# Antibody side-chain replacements against a Macrococcus glutaredoxin family protein

The target is a glutaredoxin family protein from Macrococcus: MKELTLLVGNQCGLCNDAKIQIALAQEDADFAVHEININSDAALEEQYFMSIPVLLHNDVVIQEGHIDFVTILEYLSEN

The starting antibody Fv, numbered sequentially along each chain: VH: QVQLVQSGAEVKKPGASVKVSCKASGYTIAKYYLHWVRQAPGQGLEWMGLILAKFDIIKYNEKFRGKATMTSDTSASTAYMELSSLRSDDTAVYYCARVLTRSFALAYWGQGTTVTVSS VL: DIVMTQSPSTLSASVGDRVTITCKASQDISNFLAWYQQKPGKAPKLLISDADSLESGVPSRFSGSGSGTEFTLTISSLQPDDFATYFCQQAYSNPYTFGQGTKLEIK

Predicted structure:
Amino acid sequence: MKELTLLVGNQCGLCNDAKIQIALAQEDADFAVHEININSDAALEEQYFMSIPVLLHNDVVIQEGHIDFVTILEYLSEN
Amino acid sequence: QVQLVQSGAEVKKPGASVKVSCKASGYTIAKYYLHWVRQAPGQGLEWMGLILAKFDIIKYNEKFRGKATMTSDTSASTAYMELSSLRSDDTAVYYCARVLTRSFALAYWGQGTTVTVSS
Amino acid sequence: DIVMTQSPSTLSASVGDRVTITCKASQDISNFLAWYQQKPGKAPKLLISDADSLESGVPSRFSGSGSGTEFTLTISSLQPDDFATYFCQQAYSNPYTFGQGTKLEIK
Repeated sequence: MKELTLLVGNQCGLCNDAKIQIALAQEDADFAVHEININSDAALEEQYFMSIPVLLHNDVVIQEGHIDFVTILEYLSEN
Repeated sequence: QVQLVQSGAEVKKPGASVKVSCKASGYTIAKYYLHWVRQAPGQGLEWMGLILAKFDIIKYNEKFRGKATMTSDTSASTAYMELSSLRSDDTAVYYCARVLTRSFALAYWGQGTTVTVSS
Repeated sequence: DIVMTQSPSTLSASVGDRVTITCKASQDISNFLAWYQQKPGKAPKLLISDADSLESGVPSRFSGSGSGTEFTLTISSLQPDDFATYFCQQAYSNPYTFGQGTKLEIK
């Protein structure tokens, strides 16, 4: 089972929608998602504060900003 | 292809209610946000709210909370918006619209439903 | 609520002119901005998503630019079919507000 990482933050207008899109994708694919709040990690905050939410698989960015379930499913089918 | 077809024009008296329908084809209505937008005569576009039926997510512009009720019948591929306690300033064209797959931009619009409220 | 302010409210121009319409957001919305064209009696038509992404079937004379709080829609050489009202909309957070519109009139 694949594990993806969702980077979020305290000031994140799109983060709730990202979680909804992940839930839509989980209706059709079996994967887990770990949330990390970048505000608790200085290196992550420095790297990602302008990009959140960010969906990652290992070091690969799947999407950032607007995250959609179609792109998630396409990624999982190819990887 | 994605199409949104709305119910026909309505003429109502103050105090009545109206239910506008938006029938979707070419996609699974429950899996995409559907927005409602109104336009009063000679005025601009005003965002009313959205629904994501799969998870019963409904968000209203606070201006229309209590005035508008959005619902969906997934088996009929149809969304509805009911307006209650109609007043003359509810006279407008009401649109349903669906987002793009990879953006919140509204790519697919119904043709609009004119609701006229007059005494 | 994020307020979207368009300028100008009305613009008169001739066929062949370069036209620019501006949309200003009351807070940073990154690039989450859409542009729509609306002709009388018709539903709005999406022109541009994500500030600068031209929609399929939209003529290449239309372009968008900007990020943060200031955005522009440009028509490089105005055609008679471009006579319409133009709206911006922020796609960053609920409520997803529209600008008040810019009416483009042909001289």

All structures and binding effects described here are predicted by computation, not measured at the bench.

## The loops facing the target's helices and H66

Heavy-chain R102K with light-chain F32W scores below the starting design. The original arginine meets target D68, hydrogen-bonds to T71 and forms a salt bridge with E74, while the phenylalanine rests against target L14 and H66. The variant cannot be placed reliably. Lysine keeps the charge, so tryptophan's bulk may be the problem, though the effects are not separated.

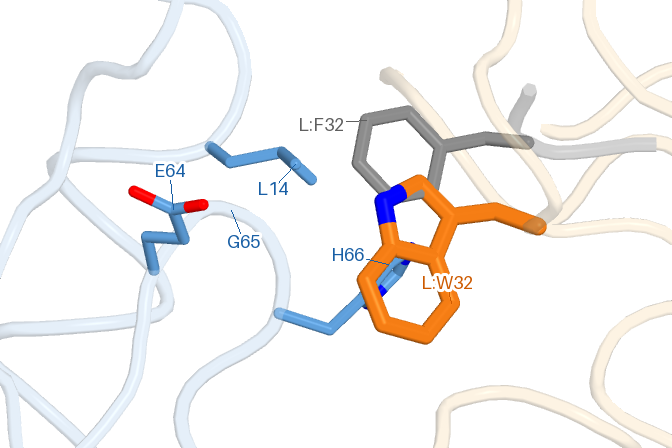
Light-chain F32W near target L14 and H66, with the old side chain gray, the new one orange and target residues blue. In every panel, a dashed line is a polar contact in that particular model; the discussion ignores those that don't recur across predictions.

Heavy-chain I57T/F104H is expected to reduce affinity sharply. The isoleucine covers target I20, and the phenylalanine lies against target D17 and H66. Both replacements are more polar and plausibly weaken that packing, but no dependable structure emerges.

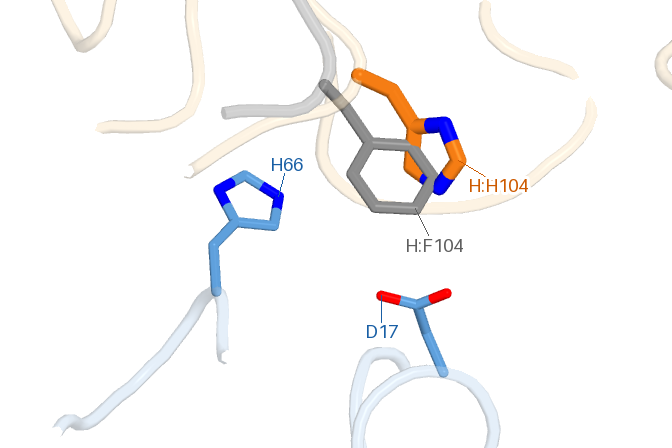
Heavy-chain F104H, overlaid on the earlier pose, beside target D17 and H66.

Pairing heavy-chain Y33F with light-chain Y92H scores far below the start. Heavy-chain Y33 hydrogen-bonds to target D17, which a phenylalanine side chain cannot do, whereas light-chain Y92 only grazes target G13 and L14. The new contacts are uncertain, but the missing heavy-chain hydroxyl is a reasonable suspect.

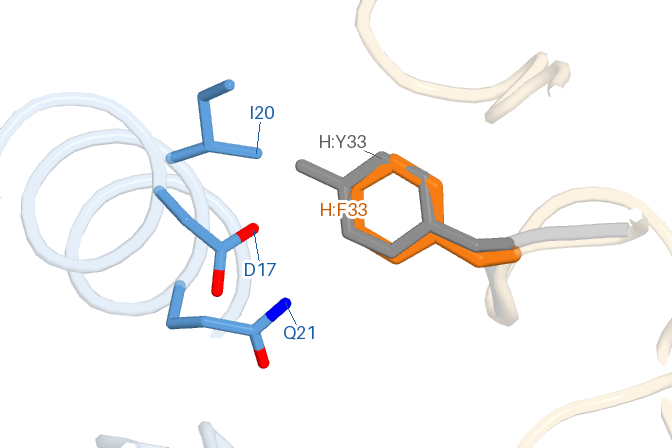
Heavy-chain Y33F on the earlier pose, with target D17, I20 and Q21.

A large loss of affinity is also expected from heavy-chain Y33S with light-chain F32I. The geometry is unresolved. Serine keeps a hydroxyl but is probably too short to reach target D17, and isoleucine offers target L14 and H66 no flat ring.

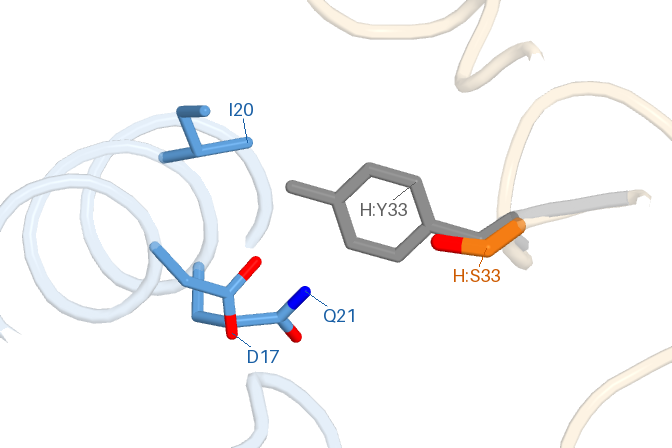
Heavy-chain Y33S superimposed on the earlier pose, near target D17, I20 and Q21.

Heavy-chain Y32V/F104N scores far below the starting design. It removes the ring against target F69 and the ring against target D17 and H66. Lost aromatic surface could explain the drop, although there is no trustworthy complex to inspect.

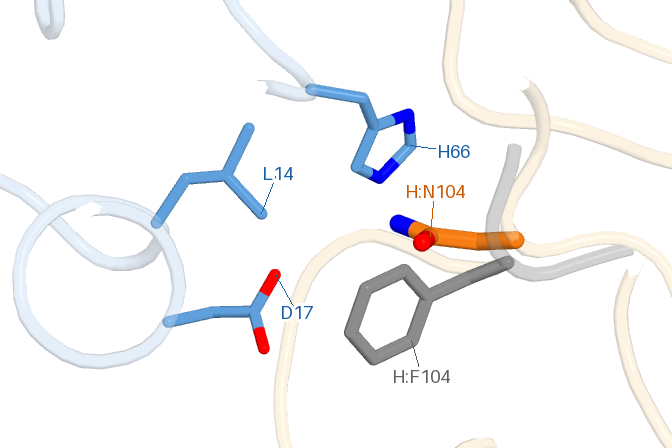
Heavy-chain F104N on the earlier pose, with target L14, D17 and H66.

## The helix from target D17 to D28 and its surroundings

With heavy-chain K31H/F55M, predicted affinity is greatly reduced. The lysine pairs with target D28 and touches F69, while the phenylalanine covers a hydrophobic patch of target I20, A23 and L24. The new arrangement is unclear, but mostly neutral histidine and flexible methionine seem poor substitutes for a charge and a rigid ring.

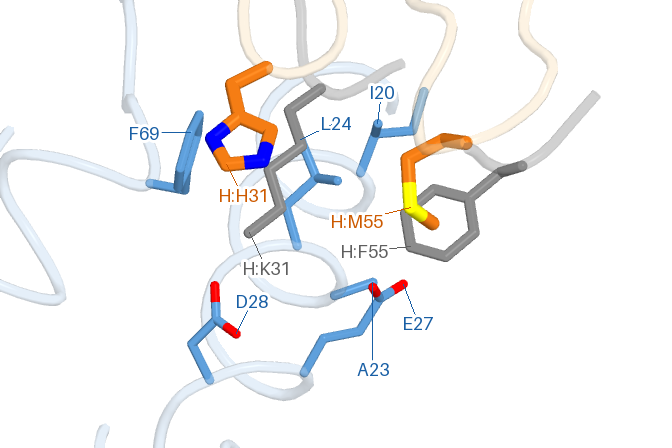
Heavy-chain K31H/F55M with target I20, A23, L24, D28 and F69.

Heavy-chain Y33E/F55W also scores far below the start, and no reliable binding mode appears. Glutamate would put a negative charge by target D17, in place of a hydrogen-bond donor. Tryptophan may also be too large for the site around target A23.

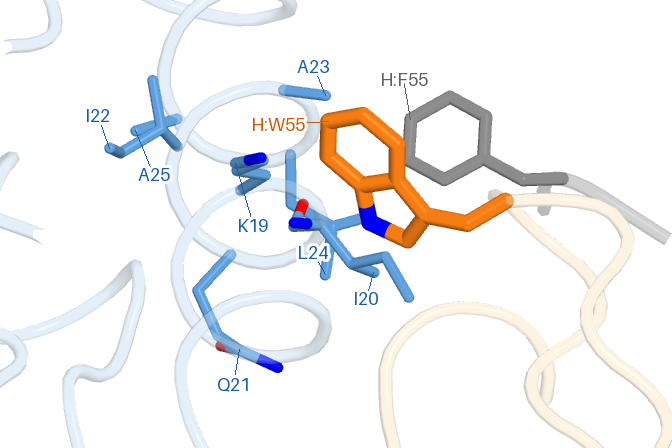
Heavy-chain F55W laid over the earlier pose, near target I20, A23 and L24.

Combining heavy-chain K54L with light-chain Y92M is expected to reduce affinity substantially. The lysine lies along target L24 and E27 and forms a salt bridge with the latter. Leucine cannot supply that charge, which may matter more than the tyrosine's faint contact with target G13 and L14. Neither new side chain can be located with confidence.

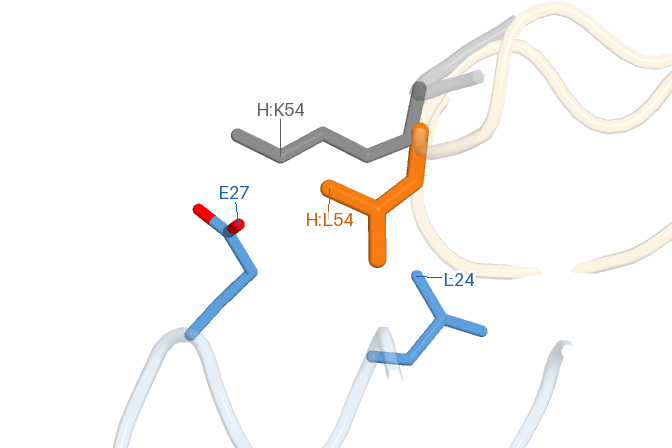
Heavy-chain K54L on the earlier pose, beside target L24 and E27.

The heavy-chain Y33F/T101K variant scores far below the start. Its placement is doubtful, but it again removes the hydroxyl facing target D17. It also swaps the threonine against target V70 for a long, charged side chain, probably an awkward partner for valine.

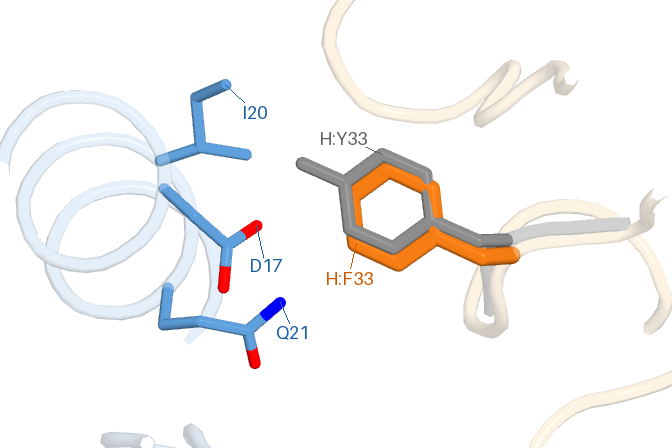
Heavy-chain Y33F overlaid on the earlier pose, with target D17, I20 and Q21.

## Heavy-chain CDR3 and the surrounding loops

Heavy-chain I57D/F104M is expected to reduce affinity steeply. Aspartate brings a charge to the hydrophobic contact with target I20, and methionine replaces the ring at target D17 and H66. Either could be costly, and the model is too uncertain to show how.

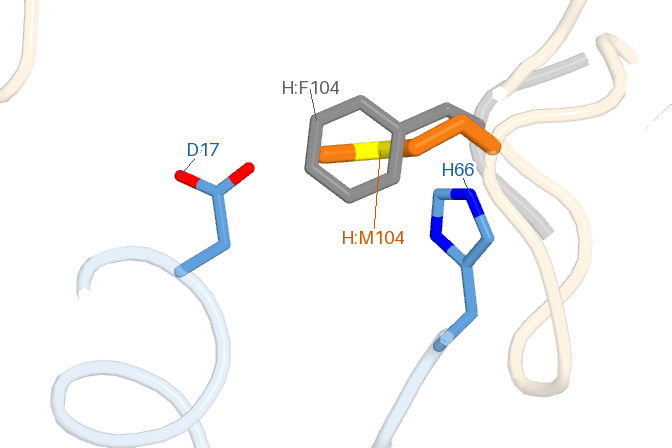
Heavy-chain F104M next to target D17 and H66.

Heavy-chain F104L plus light-chain F32L scores far below the starting design. Both original rings touch target H66. Leucine keeps these positions greasy, so the result suggests that size or aromatic shape matters at one or both, although the new contacts are unknown.

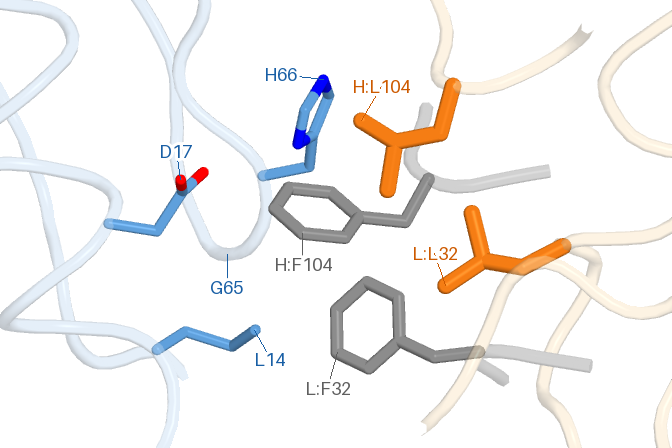
Heavy-chain F104L and light-chain F32L with target L14, D17, G65 and H66.

Much lower affinity is expected for heavy-chain K31D/F104I. No convincing complex is modelled. Reversing the charge opposite target D28 likely turns attraction into repulsion, and branched isoleucine may fit target D17 and H66 less well than a ring.

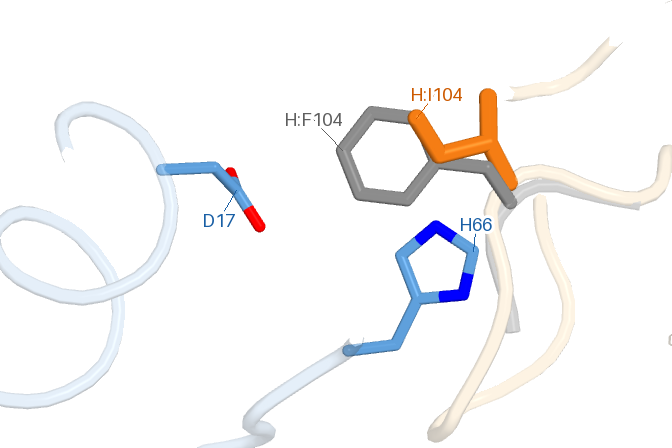
Heavy-chain F104I placed on the earlier pose, near target D17 and H66.

Heavy-chain K31R/T101Y scores about level with the start, which remains the best design so far. Arginine keeps the salt bridge to target D28 and the contact with F69, and adds a hydrogen bond to the target L24 backbone. Tyrosine still meets target V70. Elsewhere, the heavy-chain F104 backbone bonds to target H66 and light-chain Y92 settles against target G13 and L14, while heavy-chain R102 loses its packing with target D68. Extra contacts need not add up to a gain.

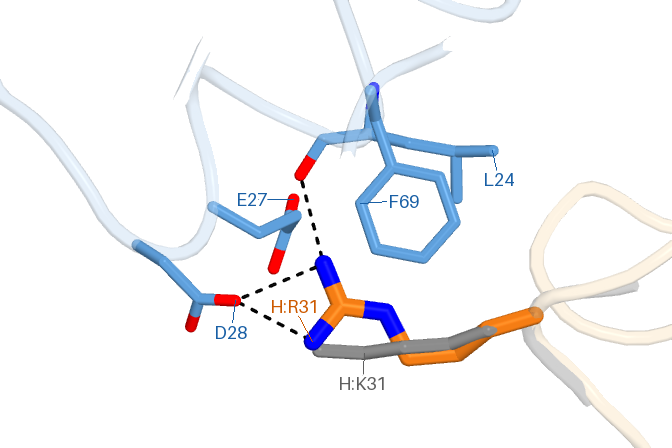
Heavy-chain K31R among target L24, E27, D28 and F69.

## The light-chain loops and the target's D68 to E74 stretch

Heavy-chain I29F with light-chain F32Y scores above the start and becomes the best design so far. Tyrosine preserves the ring against target L14 and H66 and also reaches G65. Heavy-chain position 29 has no lasting target contact before or after. The wider light-chain contact is the visible explanation, but an indirect effect on heavy-chain loop shape is possible.

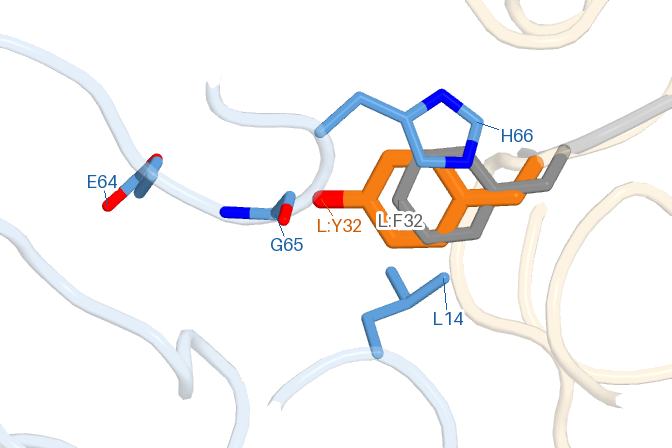
Light-chain F32Y beside target L14, E64, G65 and H66.

On that background, heavy-chain K54H/R102T is expected to reduce affinity and is not kept. Histidine still lies against target L24 and E27 but loses the salt bridge. Threonine only brushes target Q63, H66, D68 and T71, giving up arginine's bonds to target T71 and E74. New contacts from heavy-chain T101 to target D68 and light-chain Y96 to target D17 apparently do not make up for the lost charge pairing.

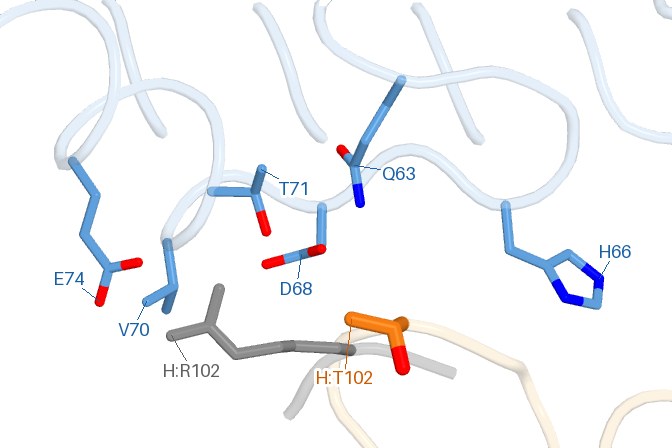
Heavy-chain R102T with target Q63, H66, D68, T71 and E74.

Light-chain S30R/A91D is expected to enhance affinity, and both replacements are carried forward. Where serine makes no stable contact, arginine hydrogen-bonds to the backbone of target M50, S51 and I52 and leans on S51. Its length and donor groups suit exposed loop carbonyls. Alanine only skims target L14 and H66, whereas aspartate sits against H66 and hydrogen-bonds to it through backbone. Either replacement, or both, may be responsible.

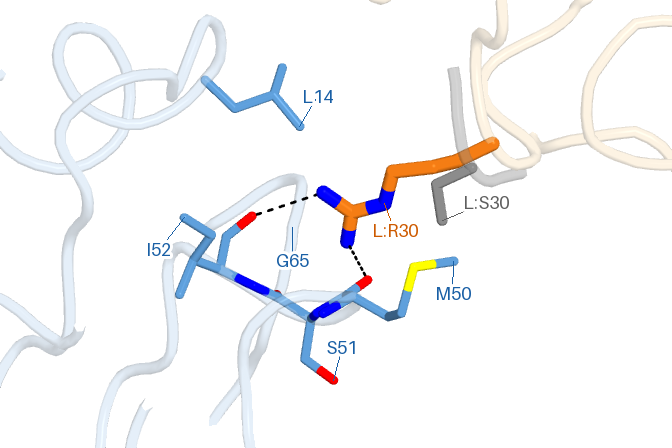
Light-chain S30R near target M50, S51 and I52.

Adding heavy-chain R102K and light-chain N31S gives a variant that scores above the best design so far and takes its place. Lysine retains the contact with target D68 and the salt bridge to E74, but not the hydrogen bond to T71. Light-chain position 31 has no persistent contact either way, so the contacts do not explain the gain. The earlier setback with heavy-chain R102K may reflect its tryptophan partner or the different background.

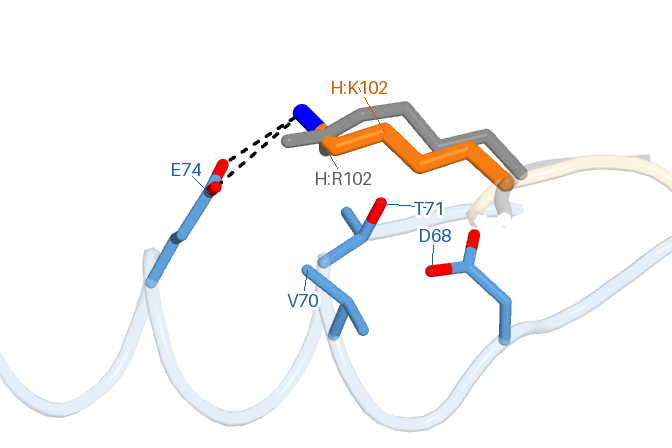
Heavy-chain R102K alongside target D68, V70, T71 and E74.

Heavy-chain F104H with light-chain R30V scores below the best design so far. Histidine gains a hydrogen bond to target D17 but leaves H66, and valine loses the hold on the target's M50 to I52 loop. Salt bridges from heavy-chain K59 and K102 to target D17 and E74, respectively, also disappear, as does light-chain D91's packing against target H66. Added packing by heavy-chain Y33 and S103 and light-chain Y92 seems not to compensate.

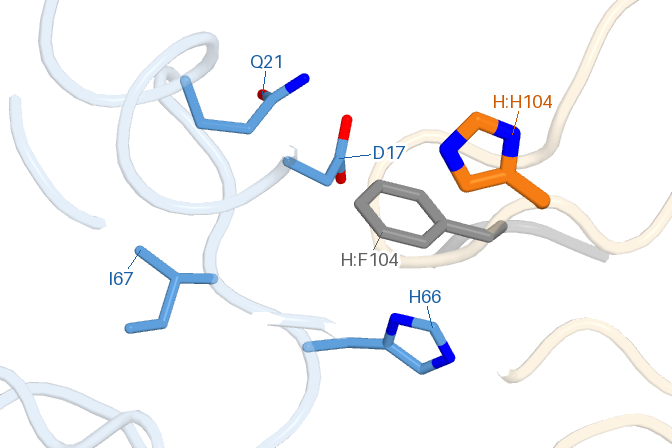
Heavy-chain F104H with target D17, Q21, H66 and I67.

## The interface as a whole

The best design overall carries heavy-chain I29F/R102K and light-chain S30R/N31S/F32Y/A91D, and scores far above the start.

Its sequence: VH: QVQLVQSGAEVKKPGASVKVSCKASGYTFAKYYLHWVRQAPGQGLEWMGLILAKFDIIKYNEKFRGKATMTSDTSASTAYMELSSLRSDDTAVYYCARVLTKSFALAYWGQGTTVTVSS VL: DIVMTQSPSTLSASVGDRVTITCKASQDIRSYLAWYQQKPGKAPKLLISDADSLESGVPSRFSGSGSGTEFTLTISSLQPDDFATYFCQQDYSNPYTFGQGTKLEIK

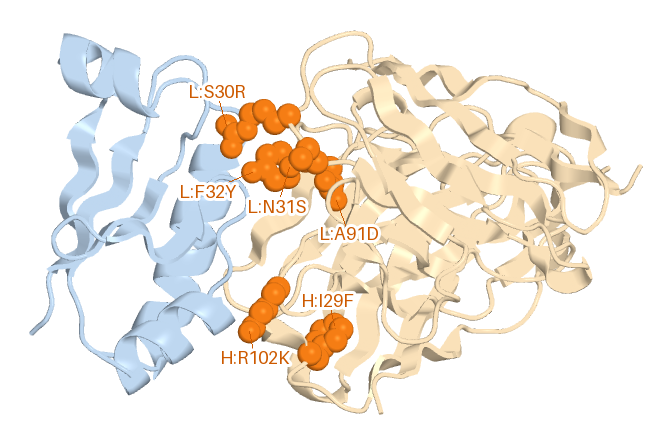
The whole final complex, with the target pale blue, the binder pale orange and side chains that differ from the start as orange spheres.

The predictions favor positive charges opposite the target's acids: lysine or arginine at heavy-chain 31 and 102 for target D28 and E74, respectively, and heavy-chain K54 for target E27. Target D17 takes a hydrogen bond from heavy-chain Y33 and a salt bridge from heavy-chain K59. Hydrophobic heavy-chain F55 and I57 cover the target's I20, A23 and L24 patch, while heavy-chain Y32 and T101 meet target F69 and V70.

Around target H66, the favored side chains are the rings of heavy-chain F104 and light-chain Y32, joined by light-chain D91. A long donor, light-chain R30, suits the backbone of the target's M50 to I52 loop.

Because the replacements come in pairs, these individual preferences are inferences. With that caveat, the predictions argue against neutralizing or reversing the positive charges, removing the heavy-chain Y33 hydroxyl, putting polar groups against target I20, or trading the rings beside target H66 for aliphatic or smaller polar side chains.